# Substitutions in a nanobody modelled against a conjugal transfer repressor

The starting design is a 124-residue nanobody (VHH) that sits against a conjugal transfer repressor from Enterobacterales, possibly one domain of that protein. All structures and changes in binding described here come from computation, not experiment.

Target sequence: MTLKAFWPQLFDGDSPRLLATGMREQLFADIETRDLPLSHKQVIKCLKSLTRSDLYLSVMQPGAPRYDIHGESSRQSLKKRRNMPVNV

Starting nanobody: QVQLVESGGGLVQTGDSLRLSCAASGRTFDDFLMGWFRQAPGKERELVAAISWSGSFTYYADFAKGRFTISRDNAKNMLYLRMSSLKPEDTAVYYCAATDDIDGGDIFTNPDYWGQGTQVTVSS

The predicted pose of the binder on its target:
Amino acid sequence: MTLKAFWPQLFDGDSPRLLATGMREQLFADIETRDLPLSHKQVIKCLKSLTRSDLYLSVMQPGAPRYDIHGESSRQSLKKRRNMPVNV
Amino acid sequence: QVQLVESGGGLVQTGDSLRLSCAASGRTFDDFLMGWFRQAPGKERELVAAISWSGSFTYYADFAKGRFTISRDNAKNMLYLRMSSLKPEDTAVYYCAATDDIDGGDIFTNPDYWGQGTQVTVSS
């Protein structure tokens, strides 16, 4: 899939990860920052294909971790914030 | 912009069935994960059921399994909740909710759009 070629961290092998909310905006920003050869239309098409796939739907559950563009989950992000040194 | 309007609530007796409807207007209905939530007096709003844009994925809270059915009619921009074997503890305001499925939407925790709610009261 085109998304896996540019953002492999959104996948666990061949399995898609649940996406954090606002993923479209993160991908658009990353395209601009890295000057990637992708249009916004291509990204939206790929996201629709991904989030509507049987594989993606099979991992949708309440409380399941969701992953940002960096491959960090909401649980991992919360743990990192809580564990950050305060006096550094 | 999306507007969601619930209907079909009312006063019913224990054991009755009731169908709630939610009319969506504005943007294309087909782009949304949809769900039903409820809020009883003094309690927090809780998920009842959710459905994907095509209807191929559904989720039900434990209290709803076997009694409630979520469905959607994308041609009519309608979401439905059929409730059967109603109990007094099902008494609540029922809300229609929606979120964009392509934007990593999380219908379970933080839907983008909410209706105004419809009251369901189940007498003993």
């Amino acid at each position: 899939m085109t998304l896996k070629a540019f953002w492999p961290q959104l996948f666990d092998g061949d399995s898609p990860r649940l996406l954090a909310t606002g993923m479209r905006e993160q991908l658009f920003a990353d395209i601009e920052t890295r000057d990637l050869p992708l249009s916004h239309k291509q990204v939206i098409k790929c996201l629709k294909s991904l989030t509507r796939s049987d594989l993606y739907l099979s991992v949708m559950q309440p409380g399941a971790p969701r992953y940002d563009i960096h491959g960090e989950s909401s649980r991992q992000s919360l743990k990192k914030r809580r564990n950050m040194p305060v006096n550094v | 912009q999306v507007q969601l309007v619930e209907s079909g609530g009312g006063l019913v007796q224990t054991g009755d069935s009731l169908r709630l409807s939610c009319a969506a207007s504005g943007r294309t209905f087909d782009d949304f994960l949809m769900g039903w939530f409820r809020q009883a007096p003094g309690k927090e709003r809780e998920l009842v059921a959710a459905i994907s844009w095509s209807g191929s994925f559904t989720y039900y809270a434990d209290f709803a399994k076997g009694r409630f059915t979520i469905s959607r009619d994308n041609a009519k921009n309608m979401l439905y909740l059929r409730m059967s074997s109603l109990k007094p503890e099902d008494t609540a305001v029922y809300y229609c909710a929606a979120t964009d499925d392509i934007d990593g939407g999380d219908i379970f925790t933080n839907p983008d759009y909410w209706g105004q709610g419809t009251q369901v009261t189940v007498s003993s």

Residues are numbered sequentially along each chain, not by an antibody scheme. In CDR1, Asp31 forms salt bridges with the target's Lys48 and Arg52. In CDR2, Trp53, Phe57 and Tyr59 lie against target Arg52, Leu57/Met60 and Pro62, respectively. CDR3 pairs aspartates with target Arg24, Arg52 and Arg66, rests Ile102 on a helix and lays Phe108 across a loop.

## Trial 1: Y59I/G104F

Y59I/G104F is predicted to be severely damaging, and no reliable complex emerges. In the starting design, Tyr59 touches target Pro62 and the Gly104 backbone hydrogen-bonds to target Arg66. A ring may not fit at such a close approach, although either substitution could be responsible.

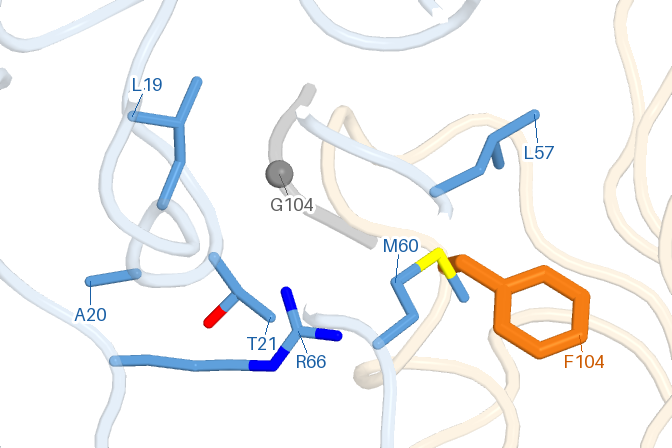
G104F near target Leu19, Met60 and Arg66, with the old side chain gray, the new one orange and target residues blue. Here and below, any dashes link polar atoms that lie close in one sampled model; the text counts only contacts that most of the models share.

## Trial 2: I102P/G104F

This pair ranks far lower than the starting design, with no dependable placement. Proline shortens the side chain that meets target Ile44, Leu47 and Lys48 and constrains the loop. Phe104 is common to both trials so far, which makes it suspect without isolating it.

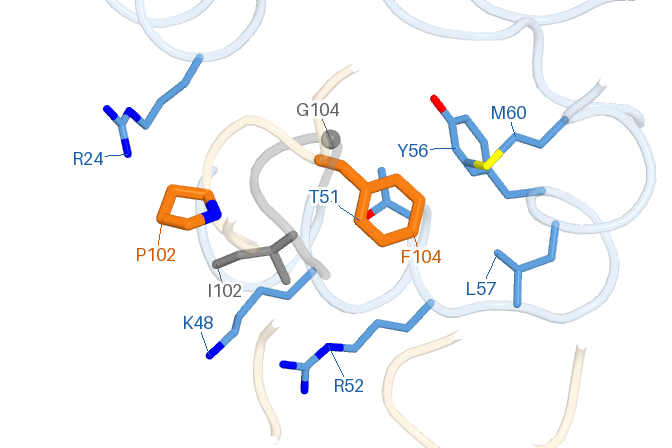
I102P/G104F with target Arg24, Lys48, Thr51 and Tyr56.

## Trial 3: D106R/F108I

D106R/F108I is predicted to impair binding greatly, leaving the pose uncertain. Asp106 pairs with target Arg66, so charge reversal could bring repulsion. Isoleucine also removes the ring covering target Met60, Gln61 and Pro62.

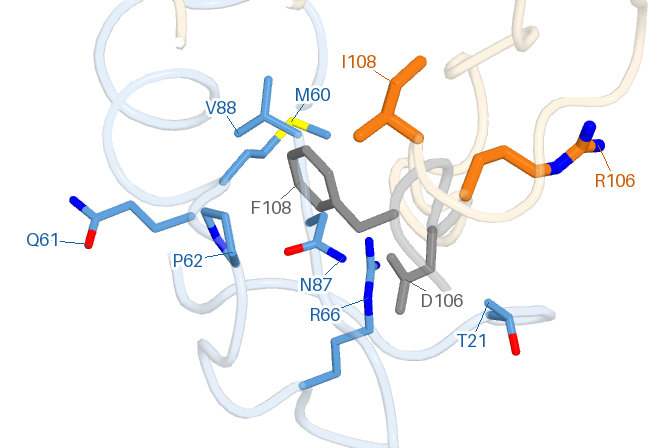
D106R/F108I beside target Met60, Gln61, Pro62 and Arg66.

## Trial 4: Y59W/F108W

The double tryptophan variant underperforms in silico. The pose shifts: Trp59 still meets target Pro62, while Trp108 keeps target Gln61 and Pro62 but loses Met60. Two enlarged rings may compete for the same loop.

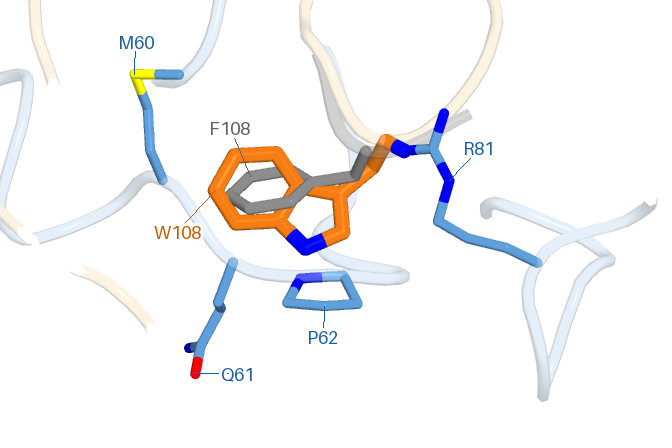
F108W with target Met60, Gln61 and Pro62.

## Trial 5: S52K

S52K alone is predicted to be highly damaging, and the nanobody has no well-defined position. Ser52 only grazes target Leu57. A long, positive side chain probably suits neither that nonpolar neighbour nor the target's nearby Arg52.

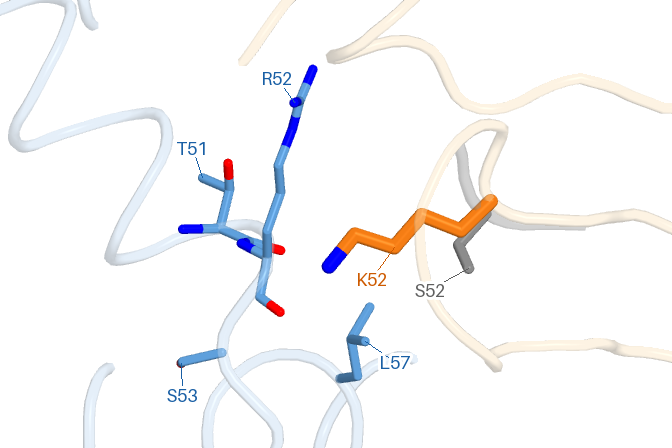
S52K near target Arg52 and Leu57.

## Trial 6: S56T/I102K

S56T/I102K ranks lower. In a shifted pose, position 56 stays peripheral, trading a faint contact with target Leu57 for one with Asp54. Lys102 abandons the helix and merely brushes target Arg24, against which the binder's Asp103 no longer lies. Added positive charge plausibly fits this basic patch poorly.

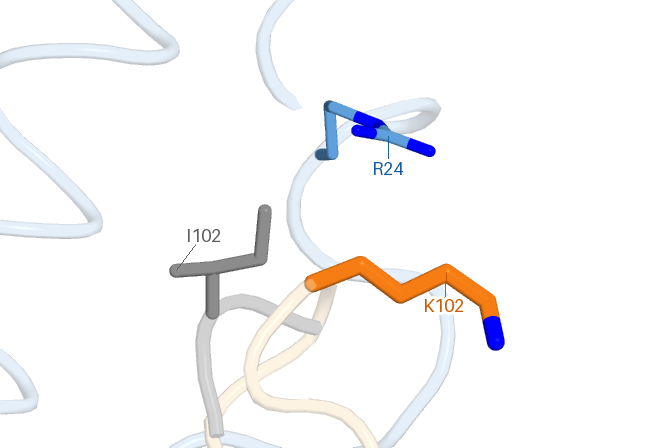
I102K with target Arg24.

## Trial 7: D103T

D103T is predicted to be tolerated, ranking about level with the starting design. Thr103 still rests against target Arg24 but lacks the aspartate's salt bridge and its hydrogen bonds to the target backbone at Gly22 and Arg24. Those bonds apparently add little net benefit, and the starting design remains the running best.

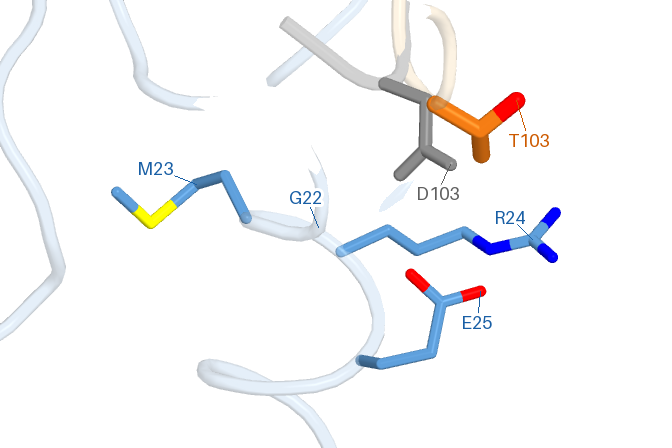
D103T beside target Gly22 and Arg24.

## Trial 8: Y59M/G104A

Y59M/G104A is predicted to impair binding. Met59 retains target Pro62, and Ala104 keeps the backbone bond to target Arg66 while adding contact with Leu19. The binder's Asp103, however, loses its bond to the target Arg24 backbone. Even a methyl may disturb CDR3, or methionine may replace the ring poorly.

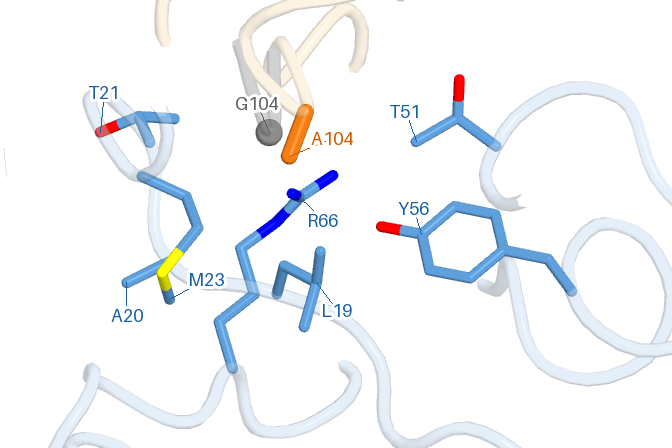
G104A with target Leu19 and Arg66.

## Trial 9: Y59A

Y59A underperforms in silico. Alanine loses target Pro62 and finds no lasting partner, suggesting that this position needs enough bulk to reach the loop.

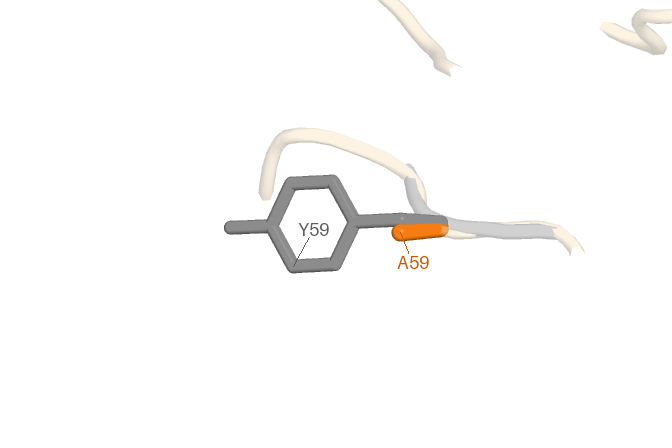
Y59A, with no target residue close enough to be drawn.

## Trial 10: I102E/D103T

I102E/D103T is predicted to be advantageous and becomes the running best. In a shifted pose, Glu102 keeps the helix contacts with target Leu47 and Lys48, forms a salt bridge with Arg24 and bonds to Thr51 through its backbone. Thr103 moves against target Leu19 and Ala20, its backbone bonding to Tyr56 and Arg66. The binder's Trp53 gains target Thr51 and Leu57, while the Asp31–Arg52 and Asp106–Arg66 binder–target salt bridges disappear.

Because D103T alone changes little, the gain points to Glu102, at least alongside Thr103. Glutamate offers both methylenes for the helix and a charge for the arginine.

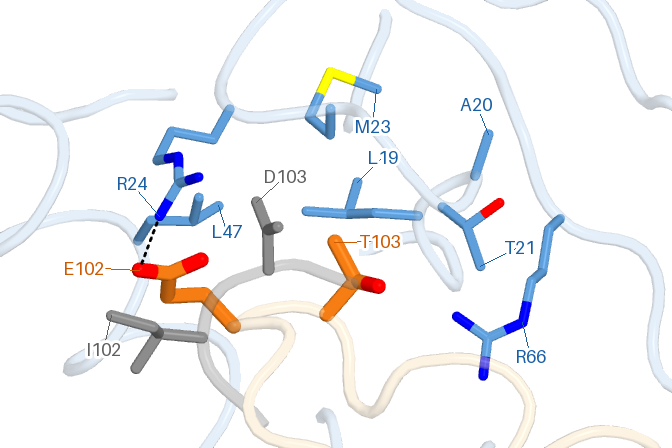
I102E/D103T with target Leu19, Arg24, Leu47 and Arg66.

## Trial 11: Y59W

Y59W outperforms the running best in silico and is carried forward. Tyrosine meets target Pro62, whereas tryptophan lies against Leu57 and Met60 and hydrogen-bonds to the Met60 backbone. The broad indole, with its NH donor, seems to suit this surface. The loss in trial 4 may therefore reflect Trp108 or the earlier CDR3.

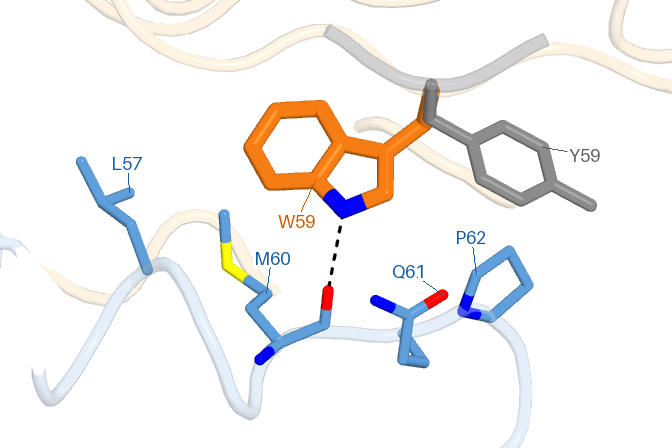
Y59W beside target Leu57, Met60 and Pro62.

## Trial 12: S56V/F108M

S56V/F108M ranks lower than the running best. Val56 loses the serine's marginal contact with target Leu57, and Met108 holds target Pro62 but not Met60 or Gln61. Reduced coverage of that loop is the likelier cost.

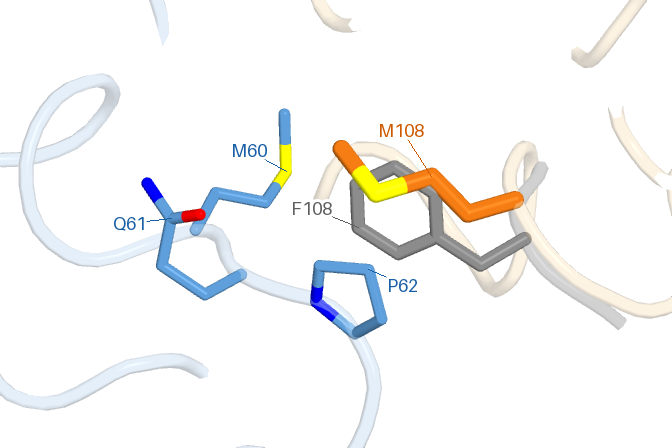
F108M with target Met60, Gln61 and Pro62.

## Trial 13: D101Y/T103E

This combination is predicted to be severely damaging and yields no trustworthy pose. In the running best, Asp101 touches target Thr21 and bonds to the Gly22 backbone, while Thr103 sits against target Leu19 and Ala20. Either larger side chain could disrupt this close fit.

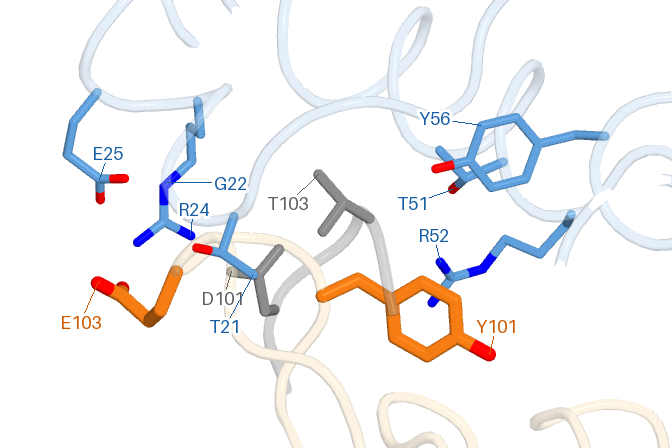
D101Y/T103E near target Thr21, Gly22 and Arg24.

## Trial 14: L33N/F108I

L33N/F108I ranks far lower, and its placement is unresolved. Asparagine puts a polar group where Leu33 skims target Met60, and isoleucine again removes the ring spanning target Met60 to Pro62. Both may weaken the same nonpolar patch.

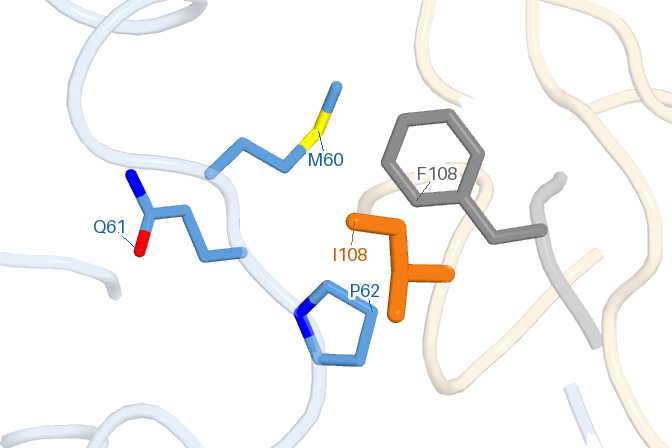
F108I beside target Met60, Gln61 and Pro62.

## Trial 15: D31Y

D31Y is predicted to impair binding sharply. The salt bridge to target Lys48 goes, and Tyr31 makes no stable contact. As the pose shifts, binder Asp30 and Phe32 gain target Arg52 and Leu33 settles against Met60, but binder Trp53 and Phe57 lose contacts. Asp31 thus appears to help hold the orientation.

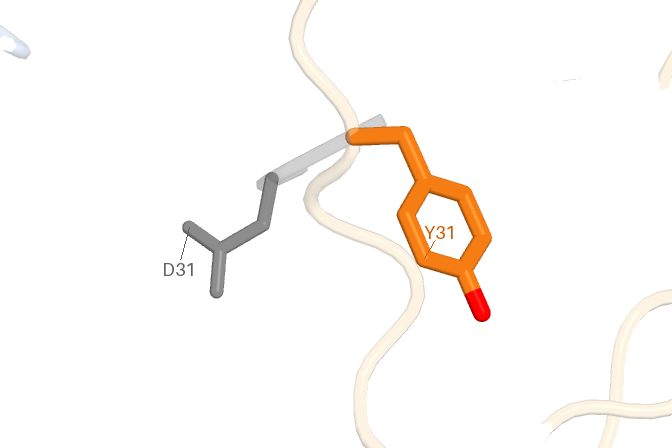
D31Y, with no target residue within drawing range.

## Trial 16: S52F/G105E

S52F/G105E underperforms by a wide margin in silico. Phe52 extends the serine's contact with target Leu57 to Met60. Glu105 lies against target Thr21 and Arg66, which glycine hardly reaches, and bonds to the Thr21 backbone. The binder's Trp59, however, exchanges target Leu57 and Met60 for Pro62. Crowding by Phe52 is possible, but the contacts do not clearly explain so large a loss.

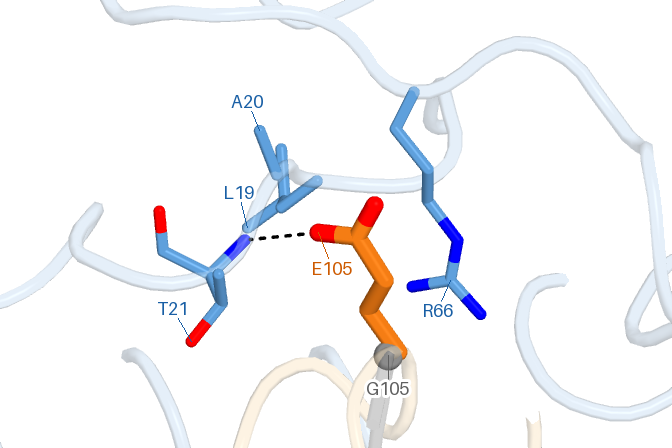
G105E with target Thr21 and Arg66.

## Trial 17: F57Y/E102P

F57Y/E102P is predicted to be tolerated, with essentially no change, and is not carried forward. Tyr57 keeps target Leu57 and Ser58 and turns a contact with Asp54 into a hydrogen bond. Pro102 loses the salt bridge and target Lys48 but touches Arg24 and Leu47 and preserves the backbone bond to Thr51. The effects may cancel, or the charge may be dispensable in this pose.

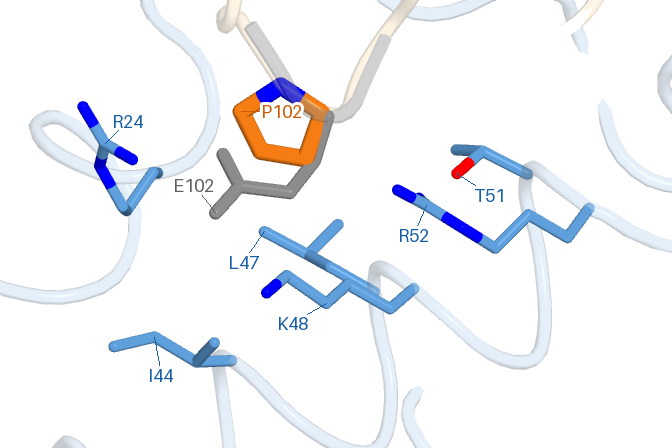
E102P near target Arg24, Leu47 and Thr51.

## Trial 18: D101W/D106R

D101W/D106R ranks far lower. Trp101 leaves target Thr21 and Gly22 for the helix at Ile44, Leu47, Lys48 and Arg52. It seemingly displaces the binder's Glu102, which loses target Leu47 and Lys48 and approaches the like-charged Glu25. Position 106 exchanges a slight contact with target Thr21 for one with Arg66, another like charge.

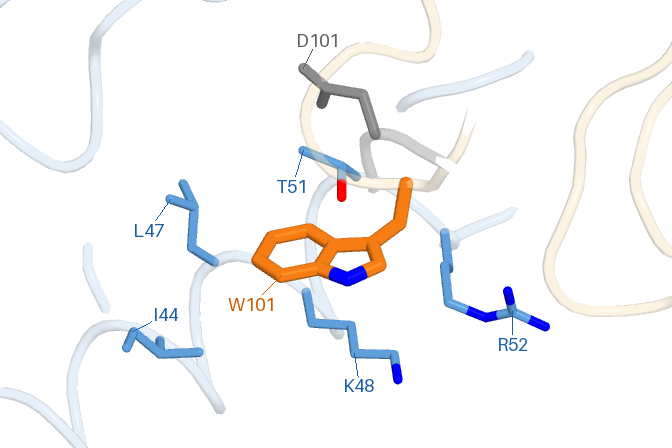
D101W with target Ile44, Leu47, Lys48 and Arg52.

## Trial 19: L33F/G105V

L33F/G105V is predicted to improve binding greatly and becomes the running best. Phe33 firms up the leucine's glancing contact with target Met60, and Val105 fills space against target Leu18, Thr21 and Arg66. The pose shifts, bringing binder Phe57 to target Met60, Trp59 to Pro62 and Asp101 into a hydrogen bond with Thr21, while Trp53 and Phe57 shed some other contacts. Added nonpolar burial probably helps, though neither substitution is tested alone.

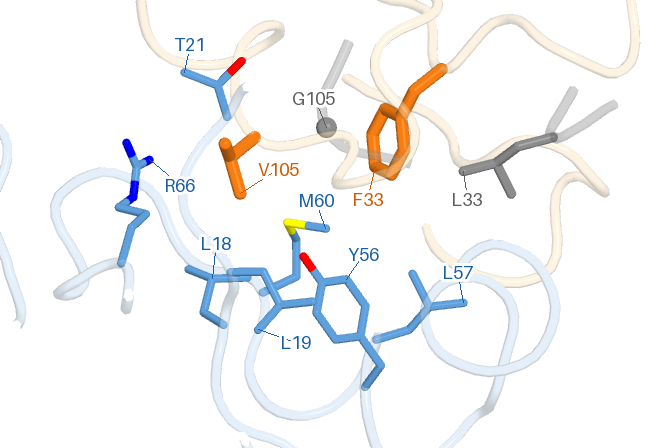
L33F/G105V with target Leu18, Thr21, Met60 and Arg66.

## The final design and what the target favors

The best design overall carries L33F/Y59W/I102E/D103T/G105V. It ranks far higher than the start, and its interface is predicted with confidence.

Final nanobody: QVQLVESGGGLVQTGDSLRLSCAASGRTFDDFFMGWFRQAPGKERELVAAISWSGSFTWYADFAKGRFTISRDNAKNMLYLRMSSLKPEDTAVYYCAATDDETGVDIFTNPDYWGQGTQVTVSS

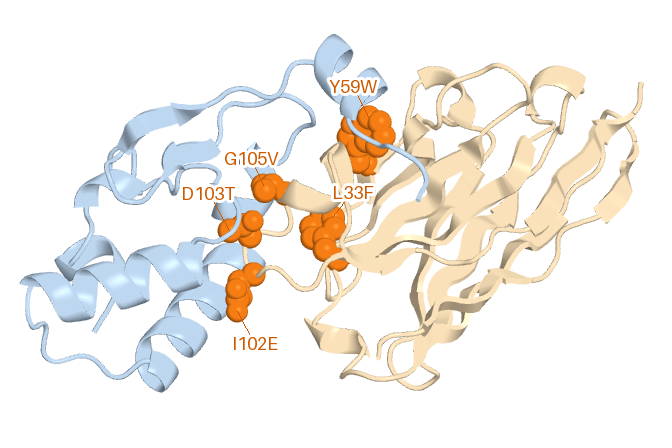
The final complex, with the target pale blue, the binder pale orange and side chains that differ from the start as orange spheres.

The predictions favor aromatic coverage of the target's Leu57, Met60 and Pro62, supplied by binder Phe33, Phe57, Trp59 and Phe108, with Trp53 against target Thr51 and Arg52. On the basic helical surface they favor binder Asp31 opposite Lys48, and a residue at 102 that touches Leu47 and bonds to Thr51. Glutamate does so while pairing with Arg24, although proline is tolerated alongside Tyr57. Along the target's Leu18–Gly22 loop, they favor compact binder residues: Asp101, Thr103, Gly104 and Val105.

The clearest substitutions to avoid are those predicted to be damaging alone: D31Y, S52K and Y59A. Evidence from pairs also argues, less firmly, against replacing Phe108, adding bulk at binder positions 52, 101 or 104, or placing positive charge at 102 or 106. Extra contacts do not guarantee better predicted binding, particularly when they come at a neighbour's expense.